Student: The target is a cupin from Nocardia, with this sequence: MTTNDDGGIEHALASALTKMAMPVVDARRLLGACSPFRDVEGRSPGSGTTVVGLPDDTAWEAPPGHPPGTFETVPILGSFLKPGFYVCYARWFPGWMSTPHSYLTDRQAIVVSGTWSVGAGTRIDLASTLPMTQGQYVIRKAGTPHYDGSLPDATEPAVFILFGYGPAIPILVDPTRPPYVQL

The starting minibinder is: MSEETKKLKEKAKEAKEDLKESLKELGLGSKEADKEIDEKFDFLMKRAKSEQQVFMYFEYFLLFVIEVVRSN

Here is the predicted structure of the unmutated complex.
Amino acid sequence: MTTNDDGGIEHALASALTKMAMPVVDARRLLGACSPFRDVEGRSPGSGTTVVGLPDDTAWEAPPGHPPGTFETVPILGSFLKPGFYVCYARWFPGWMSTPHSYLTDRQAIVVSGTWSVGAGTRIDLASTLPMTQGQYVIRKAGTPHYDGSLPDATEPAVFILFGYGPAIPILVDPTRPPYVQL
Amino acid sequence: MSEETKKLKEKAKEAKEDLKESLKELGLGSKEADKEIDEKFDFLMKRAKSEQQVFMYFEYFLLFVIEVVRSN
């Protein structure tokens, strides 16, 4: 995609946002948010039938709709935006948490490093969150309200692997709130 | 669902059609992309029950459109 194509797409997005009375500055943010998610068959970084790798520091990107340094992901397999199986690395930075939400499909996670604070229910209650650490798993059954993140006193990001069947689009408990909150 | 939310969804649908036209003018349109865009839009808008949800899901829709054009 050339620079002219990016400019044309940005203008098209800005026009759509204007029609919806949404901030047009979001057009640039959306274009720069995160790397595209892809199907393995067409977008695998490896060759042949075996793919190996670990994310490096440059692979992490904020997904669409999130500012940098809050919640970031590295896609490995598939896309959480599309139907089908997906796998990605994810991290929450200290002091950031998702707001209560659910998904229409089951979602699984295994903690890689740091402390991932997880909660259940429709209202954030930090005192009742469970601190999940390396090797521990979380299973969120479809339709179950939950929230998760990293507490402000954490000393490193909470890193975990997410997987499940997409599309994994959040259904917010409170539709007037954004999908994240700074603690 | 309120009349305000229904009107906003209709405006979003108009914005979707305008966006598809703009992508075609940029040489980024295709029959396959249009189908994916329409299906994703319908999927997301069915879930919106309030104006705030329409705004949120419209943002997710725009992110999906970016993925489609960058993939094609």
């Amino acid at each position: 995609m050339t620079t002219n194509d990016d400019g044309g797409i940005e203008h098209a997005l800005a026009s759509a946002l204007t029609k919806m009375a949404m901030p047009v500055v979001d057009a640039r943010r959306l274009l720069g948010a995160c790397s595209p998610f892809r199907d393995v068959e067409g977008r695998s970084p490896g060759s042949g039938t075996t793919v190996v790798g670990l994310p490096d520091d440059t692979a992490w990107e904020a997904p669409p709709g999130h500012p940098p340094g809050t919640f970031e992901t590295v896609p490995i397999l598939g896309s959480f935006l599309k139907p089908g199986f997906y796998v990605c690395y994810a991290r929450w930075f200290p002091g950031w948490m998702s707001t209560p939400h659910s998904y229409l499909t089951d979602r699984q996670a295994i903690v890689v490093s740091g402390t991932w604070s997880v909660g259940a229910g429709t209202r954030i209650d930090l005192a009742s969150t469970l601190p999940m650490t390396q090797g521990q798993y979380v299973i969120r059954k479809a339709g179950t309200p939950h929230y998760d993140g990293s507490l402000p006193d954490a000393t490193e990001p909470a890193v975990f692997i997410l997987f499940g069947y997409g599309p994994a689009i959040p259904i917010l408990v409170d539709p007037t709130r954004p999908p994240y909150v700074q603690l | 669902m309120s009349e305000e939310t229904k009107k906003l969804k209709e405006k979003a649908k108009e914005a979707k059609e305008d966006l598809k036209e703009s992508l075609k003018e940029l040489g980024l349109g295709s029959k396959e992309a249009d189908k994916e865009i329409d299906e994703k839009f319908d999927f997301l808008m069915k879930r919106a029950k309030s104006e705030q949800q329409v705004f949120m899901y419209f943002e997710y829709f725009l992110l999906f459109v970016i993925e489609v054009v960058r993939s094609n």

Tutor: Every verdict on binding here comes from a computed assessment of a modelled interface, so neither structures nor outcomes are measured.

Student: What happens with K11->Y + A12->I + S71->Y in the binder?

Tutor: This mutant is predicted to be damaging. In the starting design, our baseline, K11 lies against target K19 and M20, A12 also meets M20, and S71 has no stable partner. The mutant cannot be placed reliably on the target, so contacts cannot say which change is responsible.

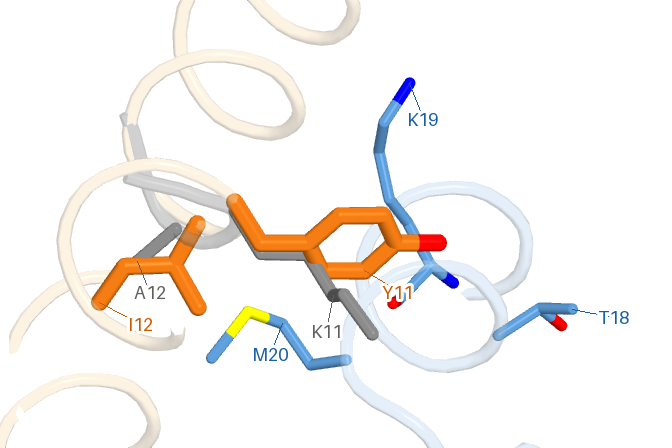
K11->Y + A12->I overlaid on the baseline pose near target T18, K19 and M20, with old side chains gray, new ones orange and target residues blue. Each close-up shows one of several predicted models, with close polar atoms joined by dashes; only those that persist from model to model count as bonds in the text.

Student: And L26->K + Q52->D + E59->F?

Tutor: That is also predicted to be damaging, and its placement is uncertain. Binder L26 normally covers target G8 and I9, Q52 meets target T176, and E59 forms a salt bridge with target R29. Phenylalanine cannot keep that charge pair, which is one possible cost.

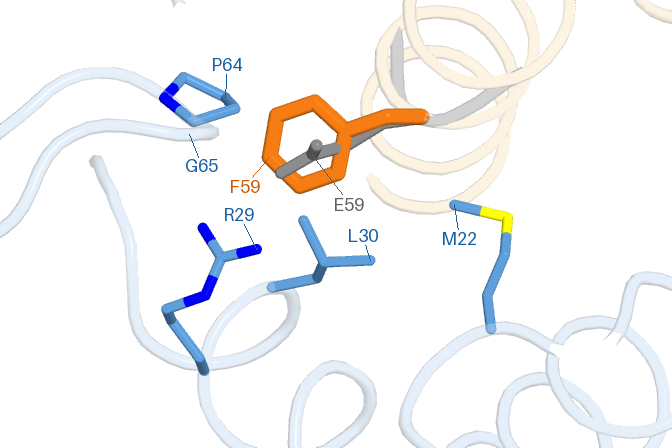
E59->F overlaid on the baseline pose among target M22, R29, L30, P64 and G65.

Student: What about Q52->T + Q53->D + F55->K?

Tutor: The combination is predicted to be advantageous and becomes the baseline. These positions, early in the binder's third helix, keep their respective target partners, T176, P175 and M22. Farther along, binder E67 gains a hydrogen bond to target S79. That may help, but no single change can take the credit.

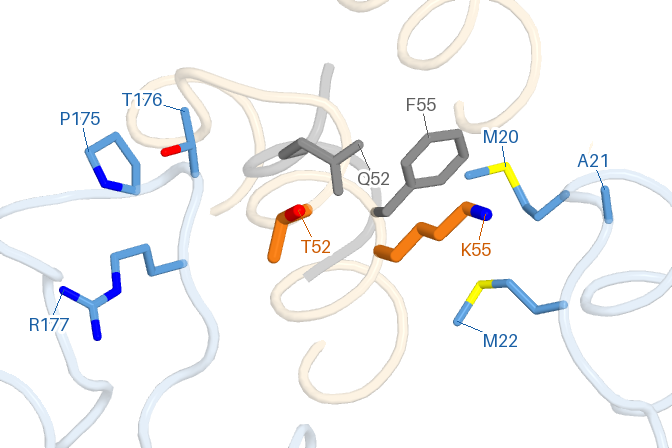
Q52->T + F55->K beside target M22, P175 and T176.

Student: How does L44->F + E59->M + I66->F compare with that?

Tutor: It is predicted to be severely damaging, with no dependable bound arrangement. In the baseline, L44 touches target I169, and I66 nestles among target L13, L30, L31 and C34. Aromatic rings may crowd these sites, while methionine lacks the charge that binder E59 offers target R29.

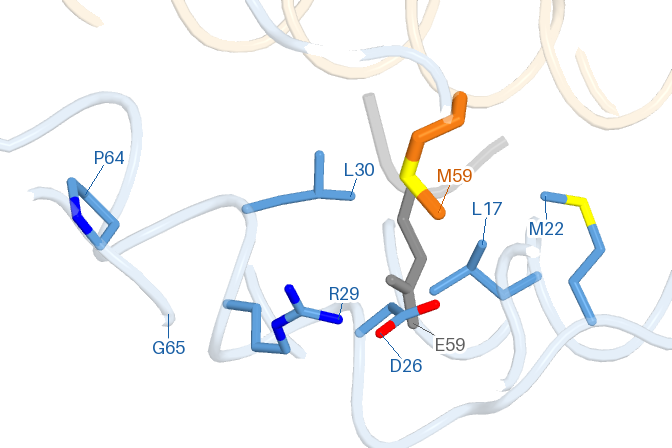
E59->M with target M22, D26, R29, P64 and G65.

Student: Suppose the changes are L19->E + F58->D + L63->I.

Tutor: The prediction is again very damaging, and the binder's position is unresolved. Baseline L19 contacts target A12, F58 covers target A16 and M20, and L63 meets target L30, C34 and P64. Acids would probably shed water here without finding compensating partners, although the isoleucine could also contribute.

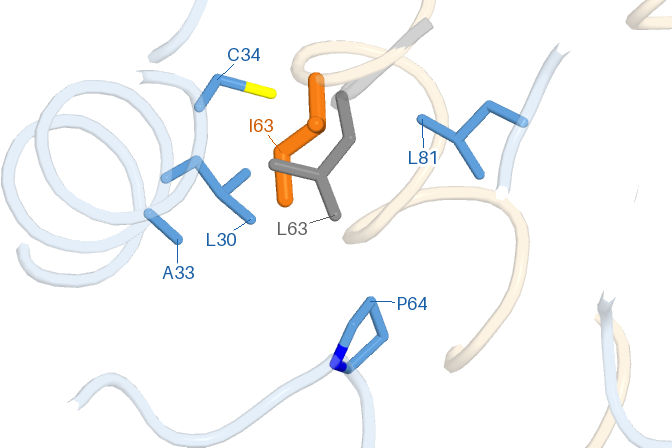
L63->I overlaid on the baseline pose near target L30, C34 and P64.

Student: What does R47->I + T52->E + N72->V do?

Tutor: It is predicted to be strongly damaging. Binder R47 ordinarily rests on target L104 and T52 on target T176, while N72 makes no lasting contact. Without a trustworthy model of the mutant complex, the cause stays open.

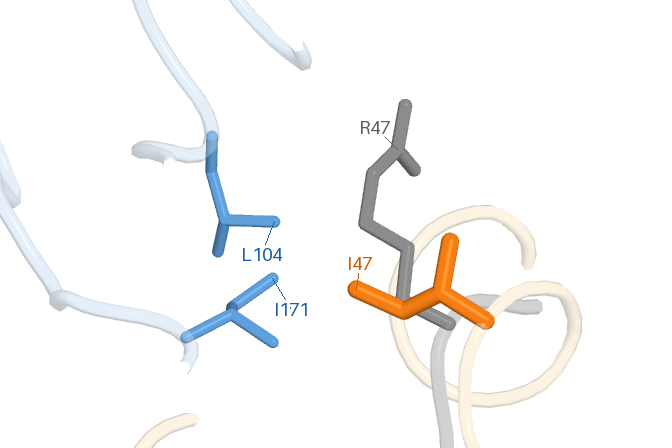
R47->I beside target L104 and I171.

Student: And L62->E alone?

Tutor: This one change is predicted to be severely damaging, leaving no credible placement. Binder L62, on the third helix, sits against target L13, L17 and L30. Burying a carboxylate among leucines is costly, which suggests that this site needs a nonpolar side chain.

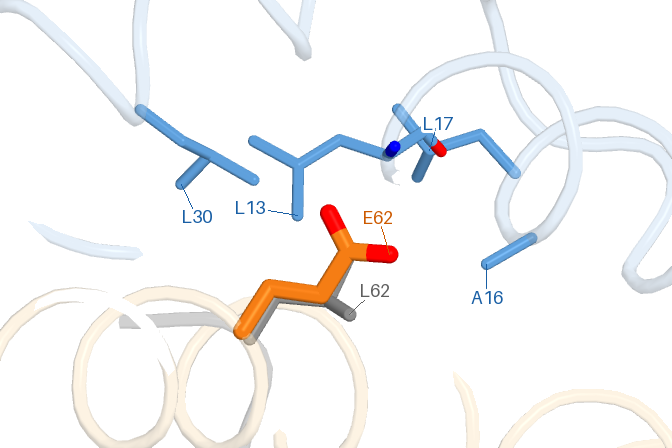
L62->E overlaid on the baseline pose among target L13, A16, L17 and L30.

Student: How about L19->I + K40->G + F64->H?

Tutor: This mutant is predicted to be highly advantageous, and all three changes enter the baseline. Binder position 19 moves its contact from target A12 to A16. Glycine gives up K40's hydrogen bond to the backbone of target L81, and H64 only grazes L81, where F64 leaned on target L81 and K82. Binder A15 also leaves target K19. Isoleucine may fit the target helix better, but these contacts, mostly losses, do not explain so large a gain.

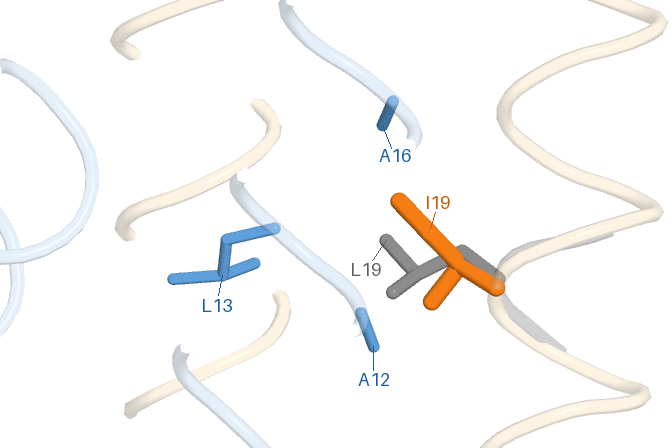
L19->I facing target A12, L13 and A16.

Student: What follows from A15->Q + L62->V + N72->M?

Tutor: A very damaging result is predicted. The binder shifts, Q15 loses the alanine's contact with target A16, and V62 no longer holds the target's leucine cluster. Position 72 stays unengaged, and the first helix loses contacts with target M20 and K19. Valine may be too short, or glutamine too large and polar.

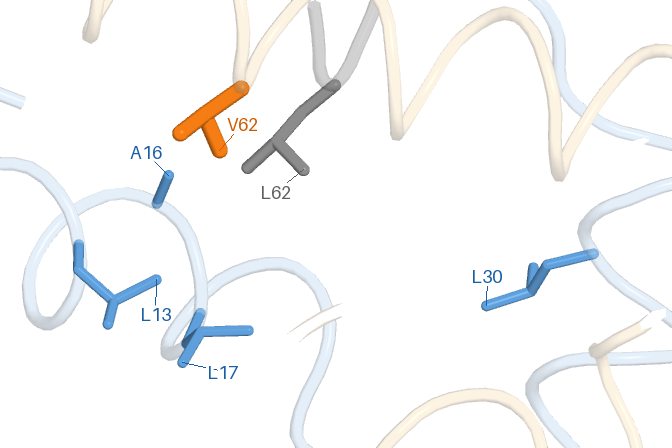
L62->V with target L13, A16, L17 and L30.

Student: And L26->E + F43->I + T52->Y?

Tutor: Together they are predicted to be strongly damaging. Binder E26 keeps target G8 but loses I9, and I43 gives up the phenylalanine's hold on target L104, P167 and I169. Binder Y52 reaches target R177 and P178, but loses the threonine's hydrogen bond to the backbone of target T176. New contacts along the first helix apparently cannot compensate.

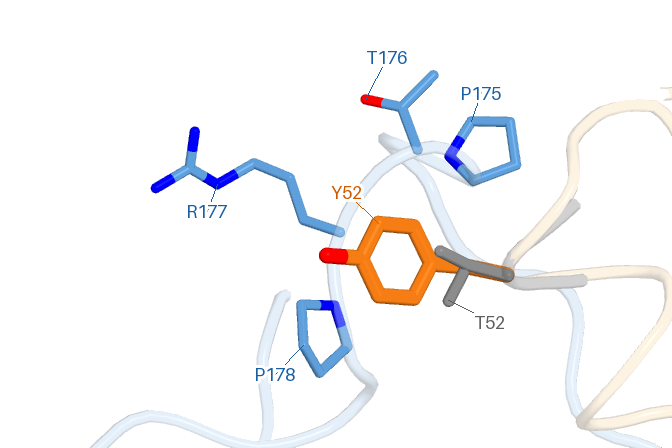
T52->Y alongside target P175, T176, R177 and P178.

Student: What about D53->N + L62->K + E67->D?

Tutor: That set is predicted to be severely damaging. Binder N53 adds a hydrogen bond to the backbone of target P175, and D67 keeps the bond to target S79. However, K62 disengages from the target leucines and the binder moves. This fits a need for leucine at 62, though the change is not isolated here.

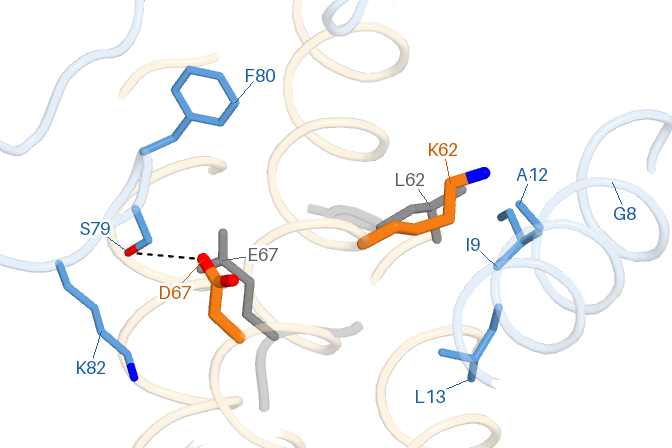
L62->K + E67->D with target I9, L13, S79 and K82.

Student: How does F43->Y + H64->L + R70->I fare?

Tutor: It is predicted to be damaging. Of the phenylalanine's target partners, Y43 keeps only P167. Binder I70 touches target M1 but lacks the arginine's hydrogen bond to the backbone of target L31. Binder L64 lies against target L81 and K82, yet fuller contact there does not rescue the mutant.

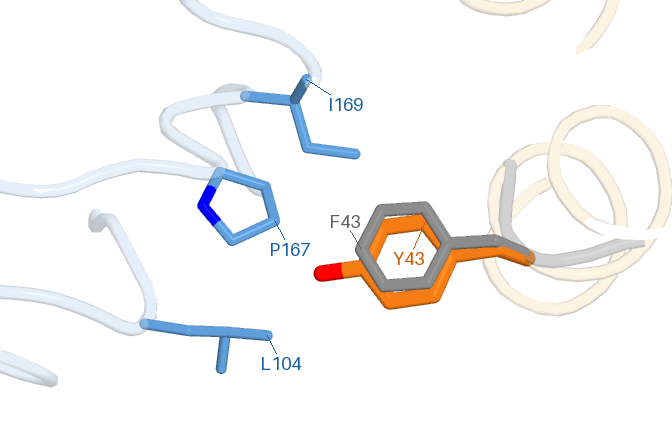
F43->Y near target L104, P167 and I169.

Student: And L28->V + L44->I + E59->F?

Tutor: These are predicted to be very damaging. Binder V28 loses target I9 and only brushes D5, while position 44 trades target I169 for L81. Binder F59 still meets target M22 and P64, but forfeits the salt bridge to R29 and the hydrogen bond to the G65 backbone. Those polar links may be worth having glutamate near the like charge of target D26.

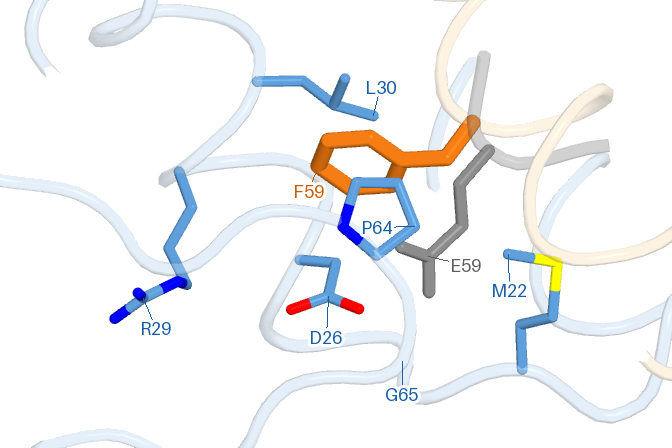
E59->F among target M22, D26, R29, L30, P64 and G65.

Student: What does F58->Y do by itself?

Tutor: It is predicted to be damaging. Both rings contact target A16, M20 and M22, and binder A15 even regains target K19, so the contacts offer no clear reason. Perhaps the added hydroxyl is poorly accommodated in these nonpolar surroundings.

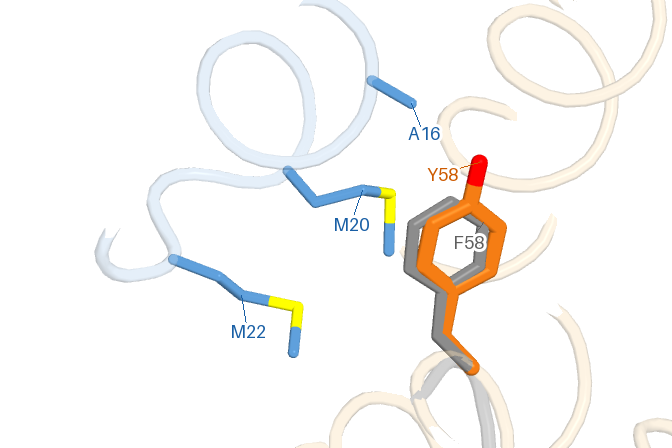
F58->Y against target A16, M20 and M22.

Student: And E67->W?

Tutor: Here too the change is predicted to be damaging. Tryptophan lies against target S79 and K82, but the glutamate's hydrogen bond to S79 disappears, as does binder V69's contact with target M1. A polar partner seems more useful here than bulk.

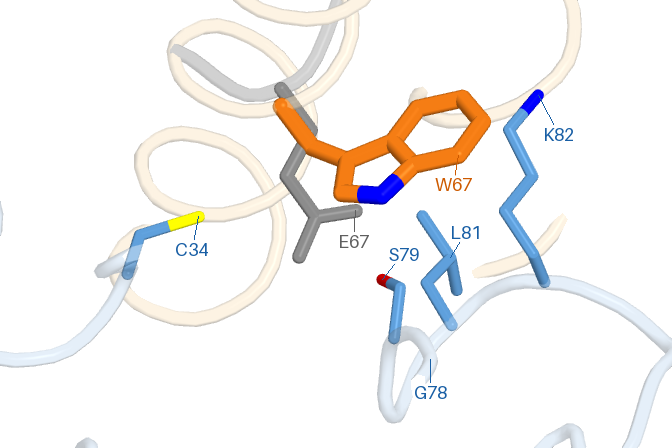
E67->W near target C34, S79, L81 and K82.

Student: What about L8->I?

Tutor: It is predicted to be tolerated, with essentially no difference, so the baseline keeps L8. Either side chain reaches target M20 from the first helix, as their similar size and chemistry would suggest. A new contact between binder L44 and target L81 brings no evident benefit.

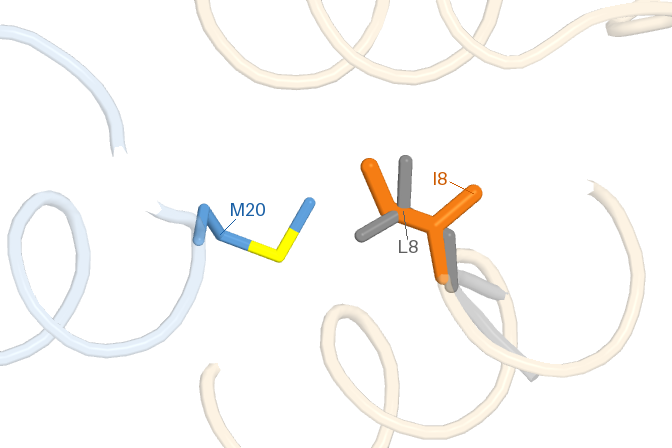
L8->I beside target M20.

Student: How does A12->W turn out?

Tutor: Tryptophan is predicted to be advantageous and joins the baseline. Like alanine it contacts target M20, but its broad ring probably covers the methionine better. Elsewhere, binder E36 gains a salt bridge to target K82, L44 reaches target L81, and F58 adds target L17, so part of the benefit may be indirect.

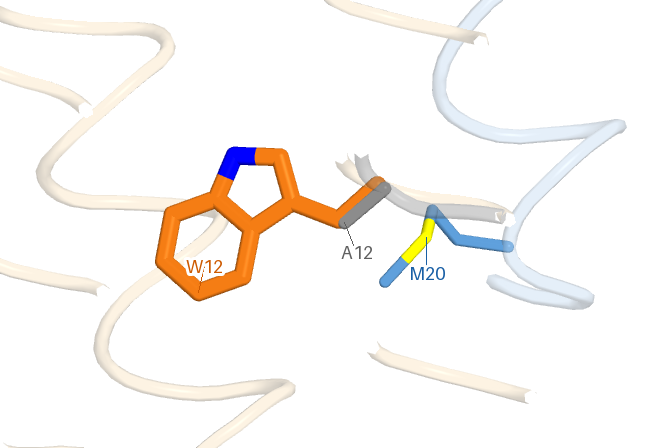
A12->W beside target M20.

Student: And R47->F + I66->M + E67->M?

Tutor: This mutant is predicted to be damaging. Binder F47 adds target I169 to L104 and I171, while M66 exchanges target L30 for I9. Binder M67 touches target C34 instead of bonding to S79, and T52 loses its packing against target T176. The missing S79 bond echoes E67->W, but the effects cannot be separated.

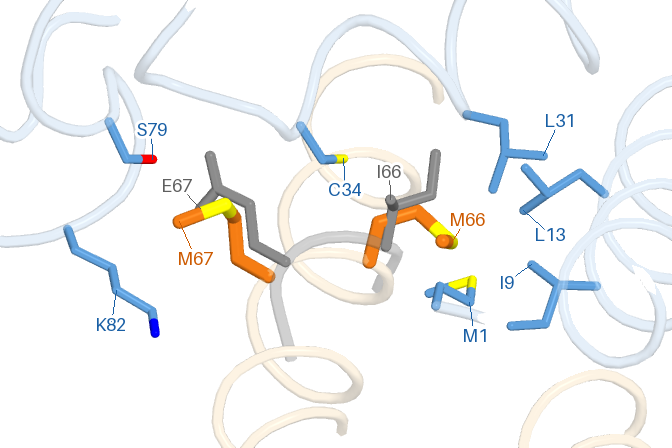
I66->M + E67->M with target I9, L13, L31, C34 and S79.

Student: Which design is best overall?

Tutor: The one carrying A12->W + L19->I + K40->G + Q52->T + Q53->D + F55->K + F64->H. Relative to the start, this set is predicted to be highly advantageous, and the interface is modelled with confidence.

Its sequence is: MSEETKKLKEKWKEAKEDIKESLKELGLGSKEADKEIDEGFDFLMKRAKSETDVKMYFEYFLLHVIEVVRSN

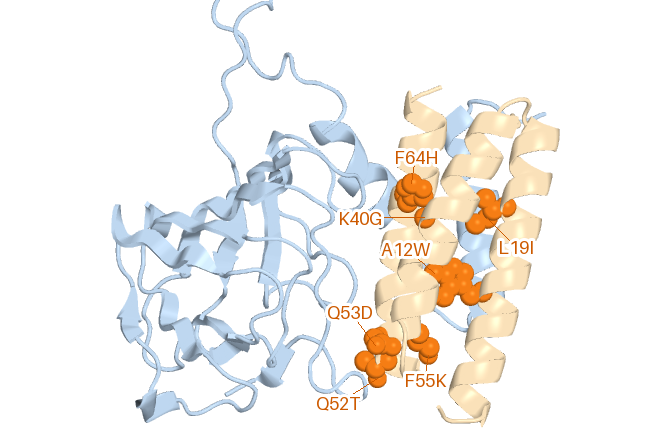
The whole final complex, with the target pale blue, the binder pale orange and side chains that differ from the start as orange spheres.

Student: So what does this target want from a binder?

Tutor: The predictions favor a nonpolar core on the binder's third helix: L62 against target L13, L17 and L30, and F58 against target A16, L17, M20 and M22, with binder L63 and I66 alongside. On the first helix they favor tryptophan at 12 over target M20, and accept leucine or isoleucine at 8. Grouped changes also support, less directly, small A15 and nonpolar I19 at target A16, L26 at target I9, and F43 at target L104, P167 and I169.

Around that core, they favor specific polar partners: binder E67 for target S79 and, again from grouped changes, E59 for target R29, T52 for the backbone of target T176, and R70 for that of target L31. They disfavor charge at binder position 62, a hydroxyl on the ring at 58, and trading those polar links for hydrophobic bulk.